# Substitutions in a nanobody against a PHP domain-containing protein

The target is a PHP domain-containing protein from an Oscillospiraceae bacterium: MSFKTELHCHCGLVSACGRLSPERIVERYLEKGYTSLVITDHLSRDTFSAGNYLGADDWNAKIDFYMRSLEALEKAADGKLHILQGSEIRIDKHHAADYLIYGLDEAFLRSHTNLYSYHLKMLSETVRGAGGLFIQAHPFRNHMVVTVPELLDGVEVYNGTHTHSPFRNEIATLWADHYGMIKTSGSDLHSDKMFITGGIETKTPITCNAELIATLKGGNYTLLRNDSIFADSLDK

The starting binder is a 113-residue nanobody (VHH): DVQLQASGGGSVQAGGSLRLSCVASQNIYDDDEMGWYRQVPGSQRERVALIDFDDTAYAGSVEGRFTISRDNAKNSIYLQMNNLKPEDSAVYYCRADFGRGYWGQGTQVTVSS

Backbone model:
Amino acid sequence: MSFKTELHCHCGLVSACGRLSPERIVERYLEKGYTSLVITDHLSRDTFSAGNYLGADDWNAKIDFYMRSLEALEKAADGKLHILQGSEIRIDKHHAADYLIYGLDEAFLRSHTNLYSYHLKMLSETVRGAGGLFIQAHPFRNHMVVTVPELLDGVEVYNGTHTHSPFRNEIATLWADHYGMIKTSGSDLHSDKMFITGGIETKTPITCNAELIATLKGGNYTLLRNDSIFADSLDK
Amino acid sequence: DVQLQASGGGSVQAGGSLRLSCVASQNIYDDDEMGWYRQVPGSQRERVALIDFDDTAYAGSVEGRFTISRDNAKNSIYLQMNNLKPEDSAVYYCRADFGRGYWGQGTQVTVSS
Repeated sequence: MSFKTELHCHCGLVSACGRLSPERIVERYLEKGYTSLVITDHLSRDTFSAGNYLGADDWNAKIDFYMRSLEALEKAADGKLHILQGSEIRIDKHHAADYLIYGLDEAFLRSHTNLYSYHLKMLSETVRGAGGLFIQAHPFRNHMVVTVPELLDGVEVYNGTHTHSPFRNEIATLWADHYGMIKTSGSDLHSDKMFITGGIETKTPITCNAELIATLKGGNYTLLRNDSIFADSLDK
Repeated sequence: DVQLQASGGGSVQAGGSLRLSCVASQNIYDDDEMGWYRQVPGSQRERVALIDFDDTAYAGSVEGRFTISRDNAKNSIYLQMNNLKPEDSAVYYCRADFGRGYWGQGTQVTVSS
């Protein structure tokens, strides 16, 4: 028996691109037989700017808003789906890349005011120094800047949004293999029209961020992907 | 240097229609998230419509009346605004995510009673 964990998902309560309610997200993942979900809402200047956030200009108020997805997803899941906190961070307007942060909770976010305003090296060191993983999301998406491997723990080698451009996933896989980086997979789910195709598969369930980190660092998982687009041979 | 040029605003009576255009100075692709926002003086910009791949989203106040579309060959997105109401009066801005966010300068829409 294997257990599926989603690693890249956006909720309509927080992410500007998100169109799905917490209830619909949980419903969709339970239908697909997932047991765990890492919520990775956007963490950026835009998350807390016009059209998305109307609260106070105070970091704790912003994190209260940001944590709404975890709270609502846990309530909707009602113990049937383990909800873990992650983030997809985009640092300040001068950097065209997205980074998935795994293994770090609300306390980490609250203690790092304006985290998305950090310089890239400082962000990487802060996340990794706190025991988290710093993963570049969809590194070969149009307009994105590929980050030097020394600043990363890994890359997302399968992103579900690349259905019409699967070569981007193949390039990311070869890139990660060349540098010996951690490889992840994610659906990048943010609307009901999208398919749930990504994540990891494990022999035991992932129920908390400590278990997620141990699994990703240990290599004790296989990548989930759309079989019609991405060959299993790109996974080790 | 990326530019977004919004146009098509103007004055109409309630119930009328307008079509806004936003032209990017570079190629756009299906995976480029783009959208329309609006702002009245003294308020924050609010999201009106979003397009990401073939997927669209709308503010509740405009759903069923506004339609966002994309034409990659013309480096453009559009906002078709039907059955306009006085509360739709605002400066309309386009936004694009080309790895980071870019904003157009806006076009004024004024809907009279």

The site is mostly loops. It includes the target's basic Arg19, Arg90 and Lys193, its acidic Asp46, and polar residues such as Asn142, His143, His190 and Ser191. The nanobody meets it with all three CDRs and part of its framework. Numbering runs sequentially along each chain and follows no antibody scheme.

All structures here are computed, and every verdict on binding is a prediction from a modelled interface, not a measurement.

## Candidate 1: glutamine in place of Asp97

In the starting design, Asp97 of CDR3 forms a salt bridge with the target's Arg90. The predicted effect of glutamine here, judged against that design, is a reduction in binding.

The variant cannot be placed reliably on the target, so its contacts are unknown. Glutamine is longer and neutral, which makes the lost charge pair a likely cause. The starting design remains the current lead.

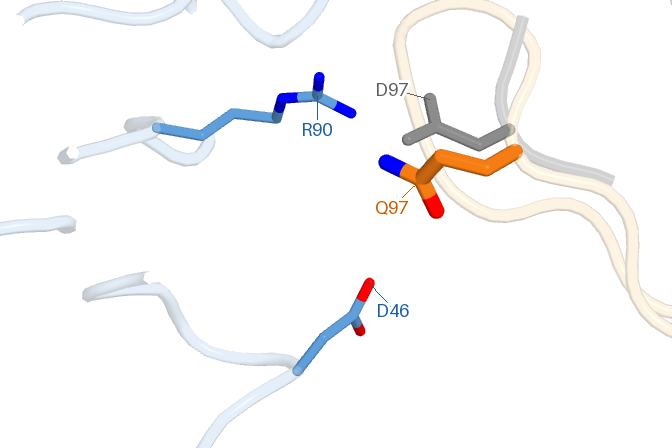
Glutamine (orange) in place of the binder's Asp97 (gray), with the target's Asp46 and Arg90 in blue. Only one of the repeated predictions is pictured each time, with dashes for its possible hydrogen bonds; only those that persist from model to model count as bonds in the text.

## Candidate 2: glutamate in place of Asp52

Asp52 of CDR2 hydrogen-bonds to the target's His190. It seems from the modelling that the glutamate variant binds more strongly than the current lead.

Glu52 keeps the hydrogen bond, rests against His190 and adds a salt bridge to the target's Arg19. Elsewhere, the binder's Arg100 gains contact with the target's Ala96. The extra methylene probably lets one carboxylate reach both the histidine and the arginine. Glu52 is carried forward.

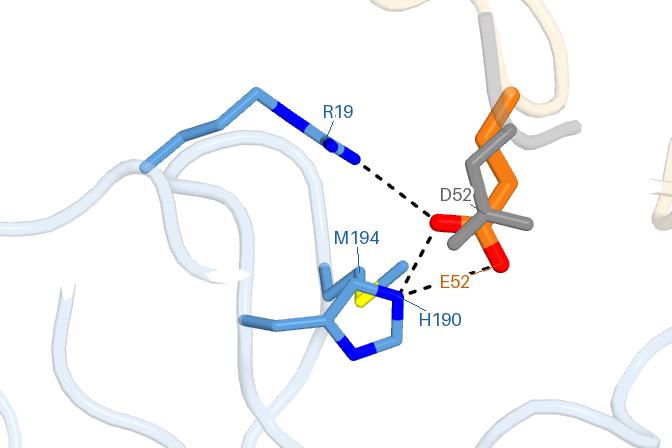
Glutamate in place of Asp52, with the target's Arg19, His190 and Met194.

## Candidate 3: proline in place of Glu52

This substitution replaces the new glutamate that links the target's Arg19 and His190. With proline introduced, the predicted affinity falls sharply.

No dependable bound structure emerges. Proline can supply neither the salt bridge nor the side-chain hydrogen bond, and its ring may also distort CDR2. Glu52 stays.

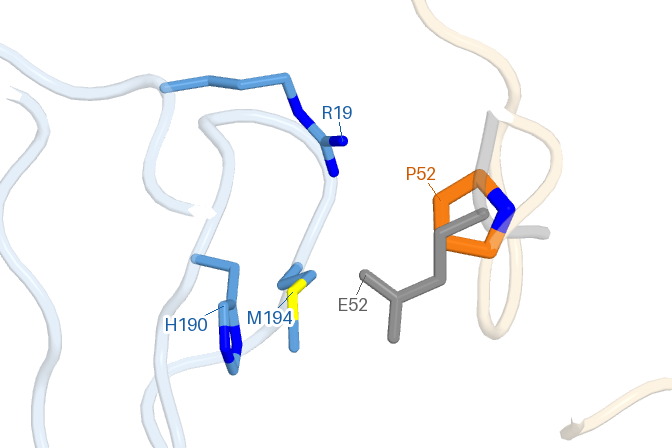
Proline in place of Glu52, with the target's Arg19, His190 and Met194.

## Candidate 4: tyrosine in place of Asp32

Asp32 of CDR1 hydrogen-bonds to the target's His143. The tyrosine variant is predicted to be a much weaker binder than the current lead.

Its position on the target is uncertain. A plausible reading is that a bulky ring cannot put a hydrogen-bonding group where the short carboxylate holds one. The substitution is dropped.

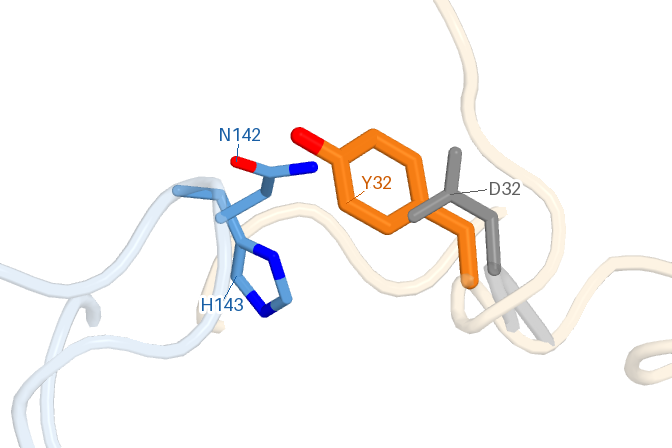
Tyrosine in place of Asp32, with the target's Asn142 and His143.

## Candidate 5: asparagine in place of Asp55

Asp55 of CDR2 forms a salt bridge with the target's Arg19, hydrogen-bonds to its Ser191 and lies against its Lys193. Judged against the current lead, the computed effect of asparagine is a large reduction in binding.

The model offers no trustworthy contacts for this variant. Because asparagine is nearly the same shape as aspartate but neutral, the result suggests that charge matters between these basic residues. Asp55 stays.

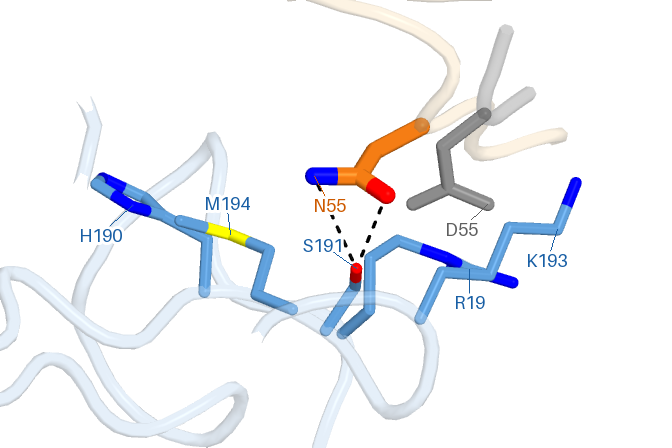
Asparagine in place of Asp55, with the target's Arg19, His190, Ser191, Lys193 and Met194.

## Candidate 6: leucine in place of Asp32

Here a hydrophobic side chain replaces the CDR1 aspartate that hydrogen-bonds to the target's His143. The leucine variant seems, by prediction, to bind far less strongly than the current lead.

Leu32 only grazes His143, and the binder's Arg100 loses its contact with the target's Ala96. Together with the tyrosine result, this points to a need for a compact hydrogen-bond acceptor, possibly a charged one. Asp32 is retained.

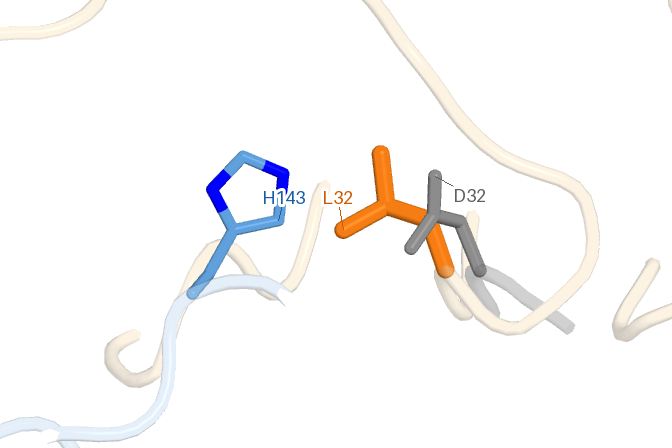
Leucine in place of Asp32, with the target's His143.

## Candidate 7: isoleucine in place of Phe53

Phe53 of CDR2 makes only glancing contact with the target's Thr161 and Met194. With isoleucine introduced, the modelled affinity falls.

Ile53 brushes the same residues and also the target's His164, so the contacts do not explain the loss. The current lead keeps its phenylalanine.

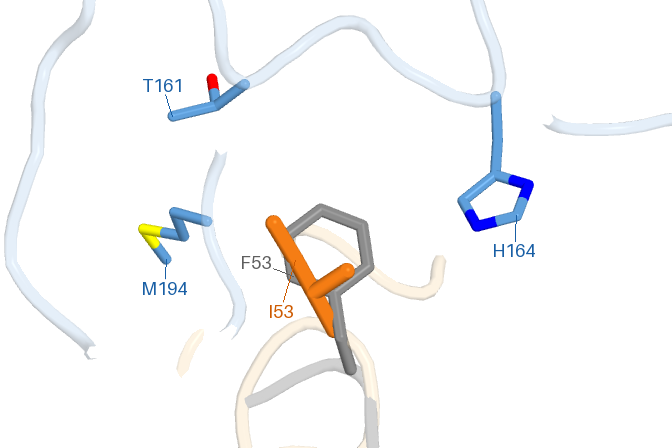
Isoleucine in place of Phe53, with the target's Thr161, His164 and Met194.

## Candidate 8: proline in place of Leu50

Leu50, at the start of CDR2, lightly touches the target's Ala16 and Arg19. The proline variant is expected to be a weaker binder than the current lead.

Pro50 retains only the faint contact with Arg19, and over in CDR1, Tyr29 no longer rests on the target's Asn142. Proline restricts the backbone and lacks an amide hydrogen, so it may shift how the loops sit. Leu50 stays.

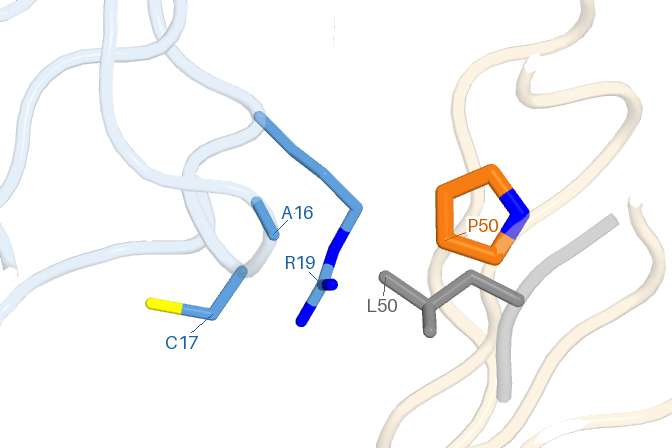
Proline in place of Leu50, with the target's Ala16, Cys17 and Arg19.

## Candidate 9: asparagine in place of Asp97

An amide of matching size replaces the CDR3 aspartate that pairs with the target's Arg90. Its predicted effect on binding, relative to the current lead, is a large reduction.

Asn97 hardly contacts Arg90, and the binder's Arg100 trades contact with the target's Ala96 for His95. Both amides tried here do worse than aspartate, so the negative charge is probably what counts. Asp97 is kept.

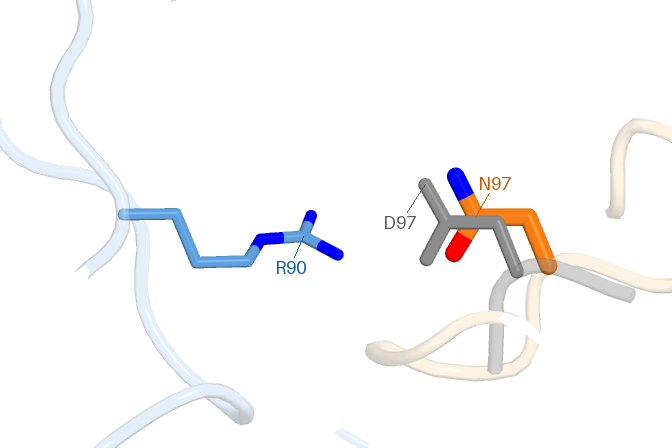
Asparagine in place of Asp97, with the target's Arg90.

## Candidate 10: threonine in place of Asp55

A small, branched alcohol replaces the CDR2 aspartate that engages the target's Arg19, Ser191 and Lys193. The computation suggests that the threonine variant binds much less strongly than the current lead.

Its bound arrangement is unresolved. Threonine, like asparagine, can hydrogen-bond but cannot form a salt bridge, which strengthens the inference that position 55 needs its charge. The current lead is unchanged.

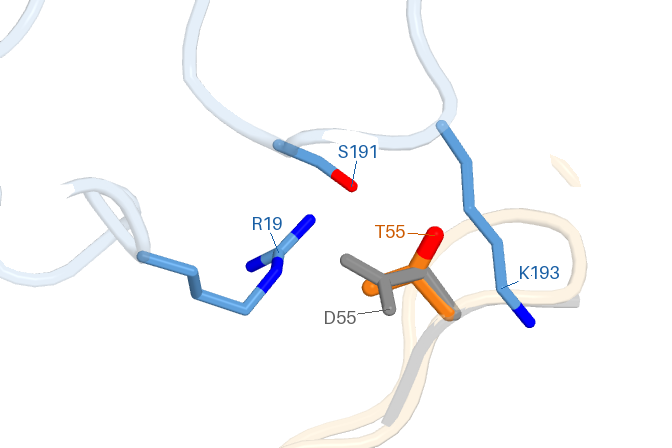
Threonine in place of Asp55, laid onto the earlier design's pose, with the target's Arg19, Ser191 and Lys193.

## Candidate 11: leucine in place of Phe98

Phe98 of CDR3 sits against the target's His143. With leucine introduced, the predicted affinity rises.

Leu98 keeps that contact, and the binder's Tyr37 gains a hydrogen bond to the backbone of the target's Ala50. An aromatic ring appears unnecessary, and the smaller hydrophobic group may let the nanobody settle a little differently. Leu98 is carried forward alongside Glu52.

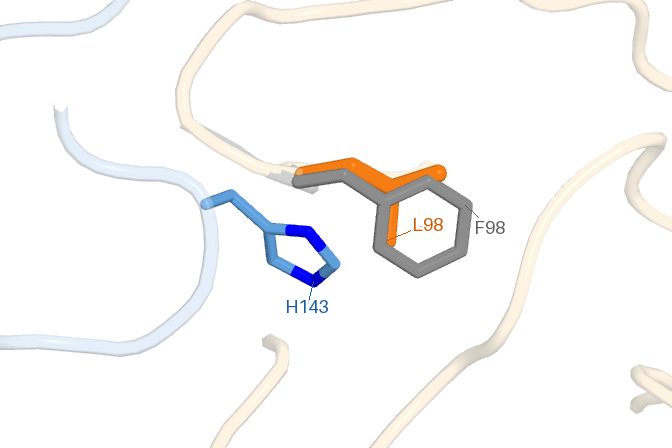
Leucine in place of Phe98, with the target's His143.

## Candidate 12: arginine in place of Gln26

In the current lead, Gln26 of CDR1 hydrogen-bonds to the target's His143. The arginine variant is essentially no different from that lead in predicted binding.

Arg26 lies against His143 without the hydrogen bond. Either the bond contributes little or the new packing makes up for it. Gln26 stays.

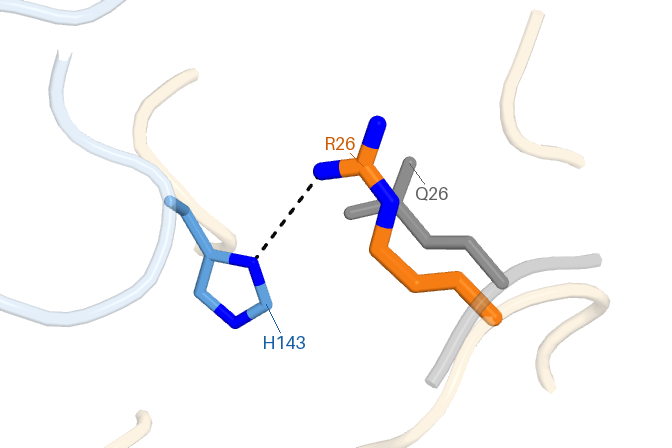
Arginine in place of Gln26, with the target's His143.

## Candidate 13: asparagine in place of Leu98

Leu98 gives CDR3 a nonpolar contact with the target's His143. The modelled effect of asparagine, judged against the current lead, is a large reduction in binding.

The complex is too uncertain to read contacts from. Asparagine is branched like leucine but polar, and since phenylalanine and leucine both maintain the contact, hydrophobic surface is the likely requirement. Leu98 is retained.

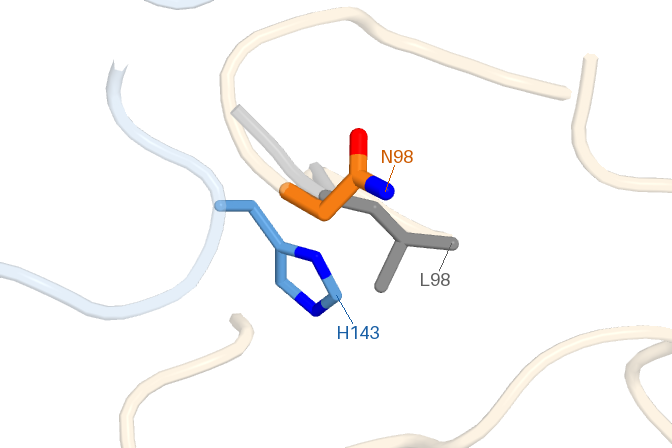
Asparagine in place of Leu98, with the target's His143.

## Candidate 14: aspartate in place of Gly101

Gly101 of CDR3 just reaches the target's Asp46 and Arg90. It seems from the prediction that the aspartate variant binds more strongly than the current lead.

Asp101 forms a salt bridge with Arg90 while pressing against the like-charged Asp46. The binder's Trp103 gains a hydrogen bond to Asp46, and its Tyr37 loses the one to the target's Ala50. The new interactions presumably outweigh both that loss and the repulsion. Asp101 is carried forward.

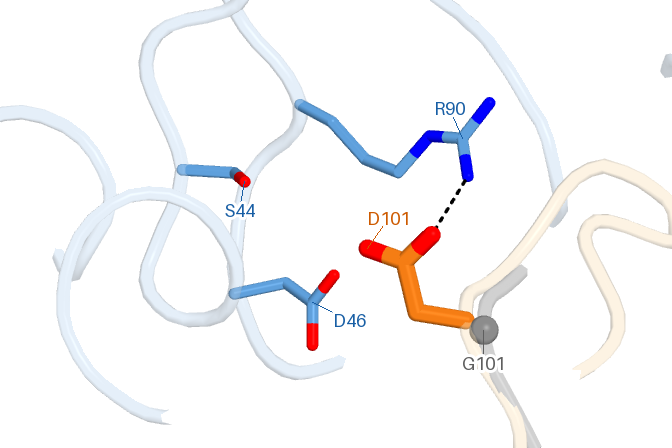
Aspartate in place of Gly101, with the target's Ser44, Asp46 and Arg90.

## The final design and what this target wants

The best design overall is candidate 14, which combines Glu52, Leu98 and Asp101: DVQLQASGGGSVQAGGSLRLSCVASQNIYDDDEMGWYRQVPGSQRERVALIEFDDTAYAGSVEGRFTISRDNAKNSIYLQMNNLKPEDSAVYYCRADLGRDYWGQGTQVTVSS

It is predicted to bind far better than the starting design, and its interface is modelled with confidence.

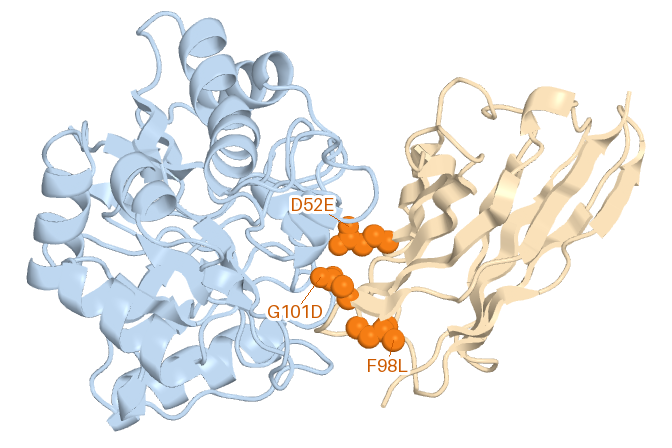
The final complex, with the target in pale blue, the binder in pale orange, and the binder's Glu52, Leu98 and Asp101 side chains as orange spheres.

Above all, the predictions favor carboxylates facing the target's arginines. In CDR2, Glu52 and Asp55 engage Arg19, with the longer glutamate also reaching the target's His190. In CDR3, Asp97 and Asp101 engage Arg90.

Around the target's His143, they favor a short acceptor, aspartate, at binder position 32 and a hydrophobic side chain at 98, with leucine ahead of phenylalanine. Binder position 26 accepts either glutamine or arginine.

They argue against neutralizing the binder's Asp55 or Asp97, even with a similarly shaped amide, and against bulky or hydrophobic residues at 32, asparagine at 98, and proline at 50 or 52. They also prefer phenylalanine to isoleucine at 53, so a light contact does not mean a position is free to change.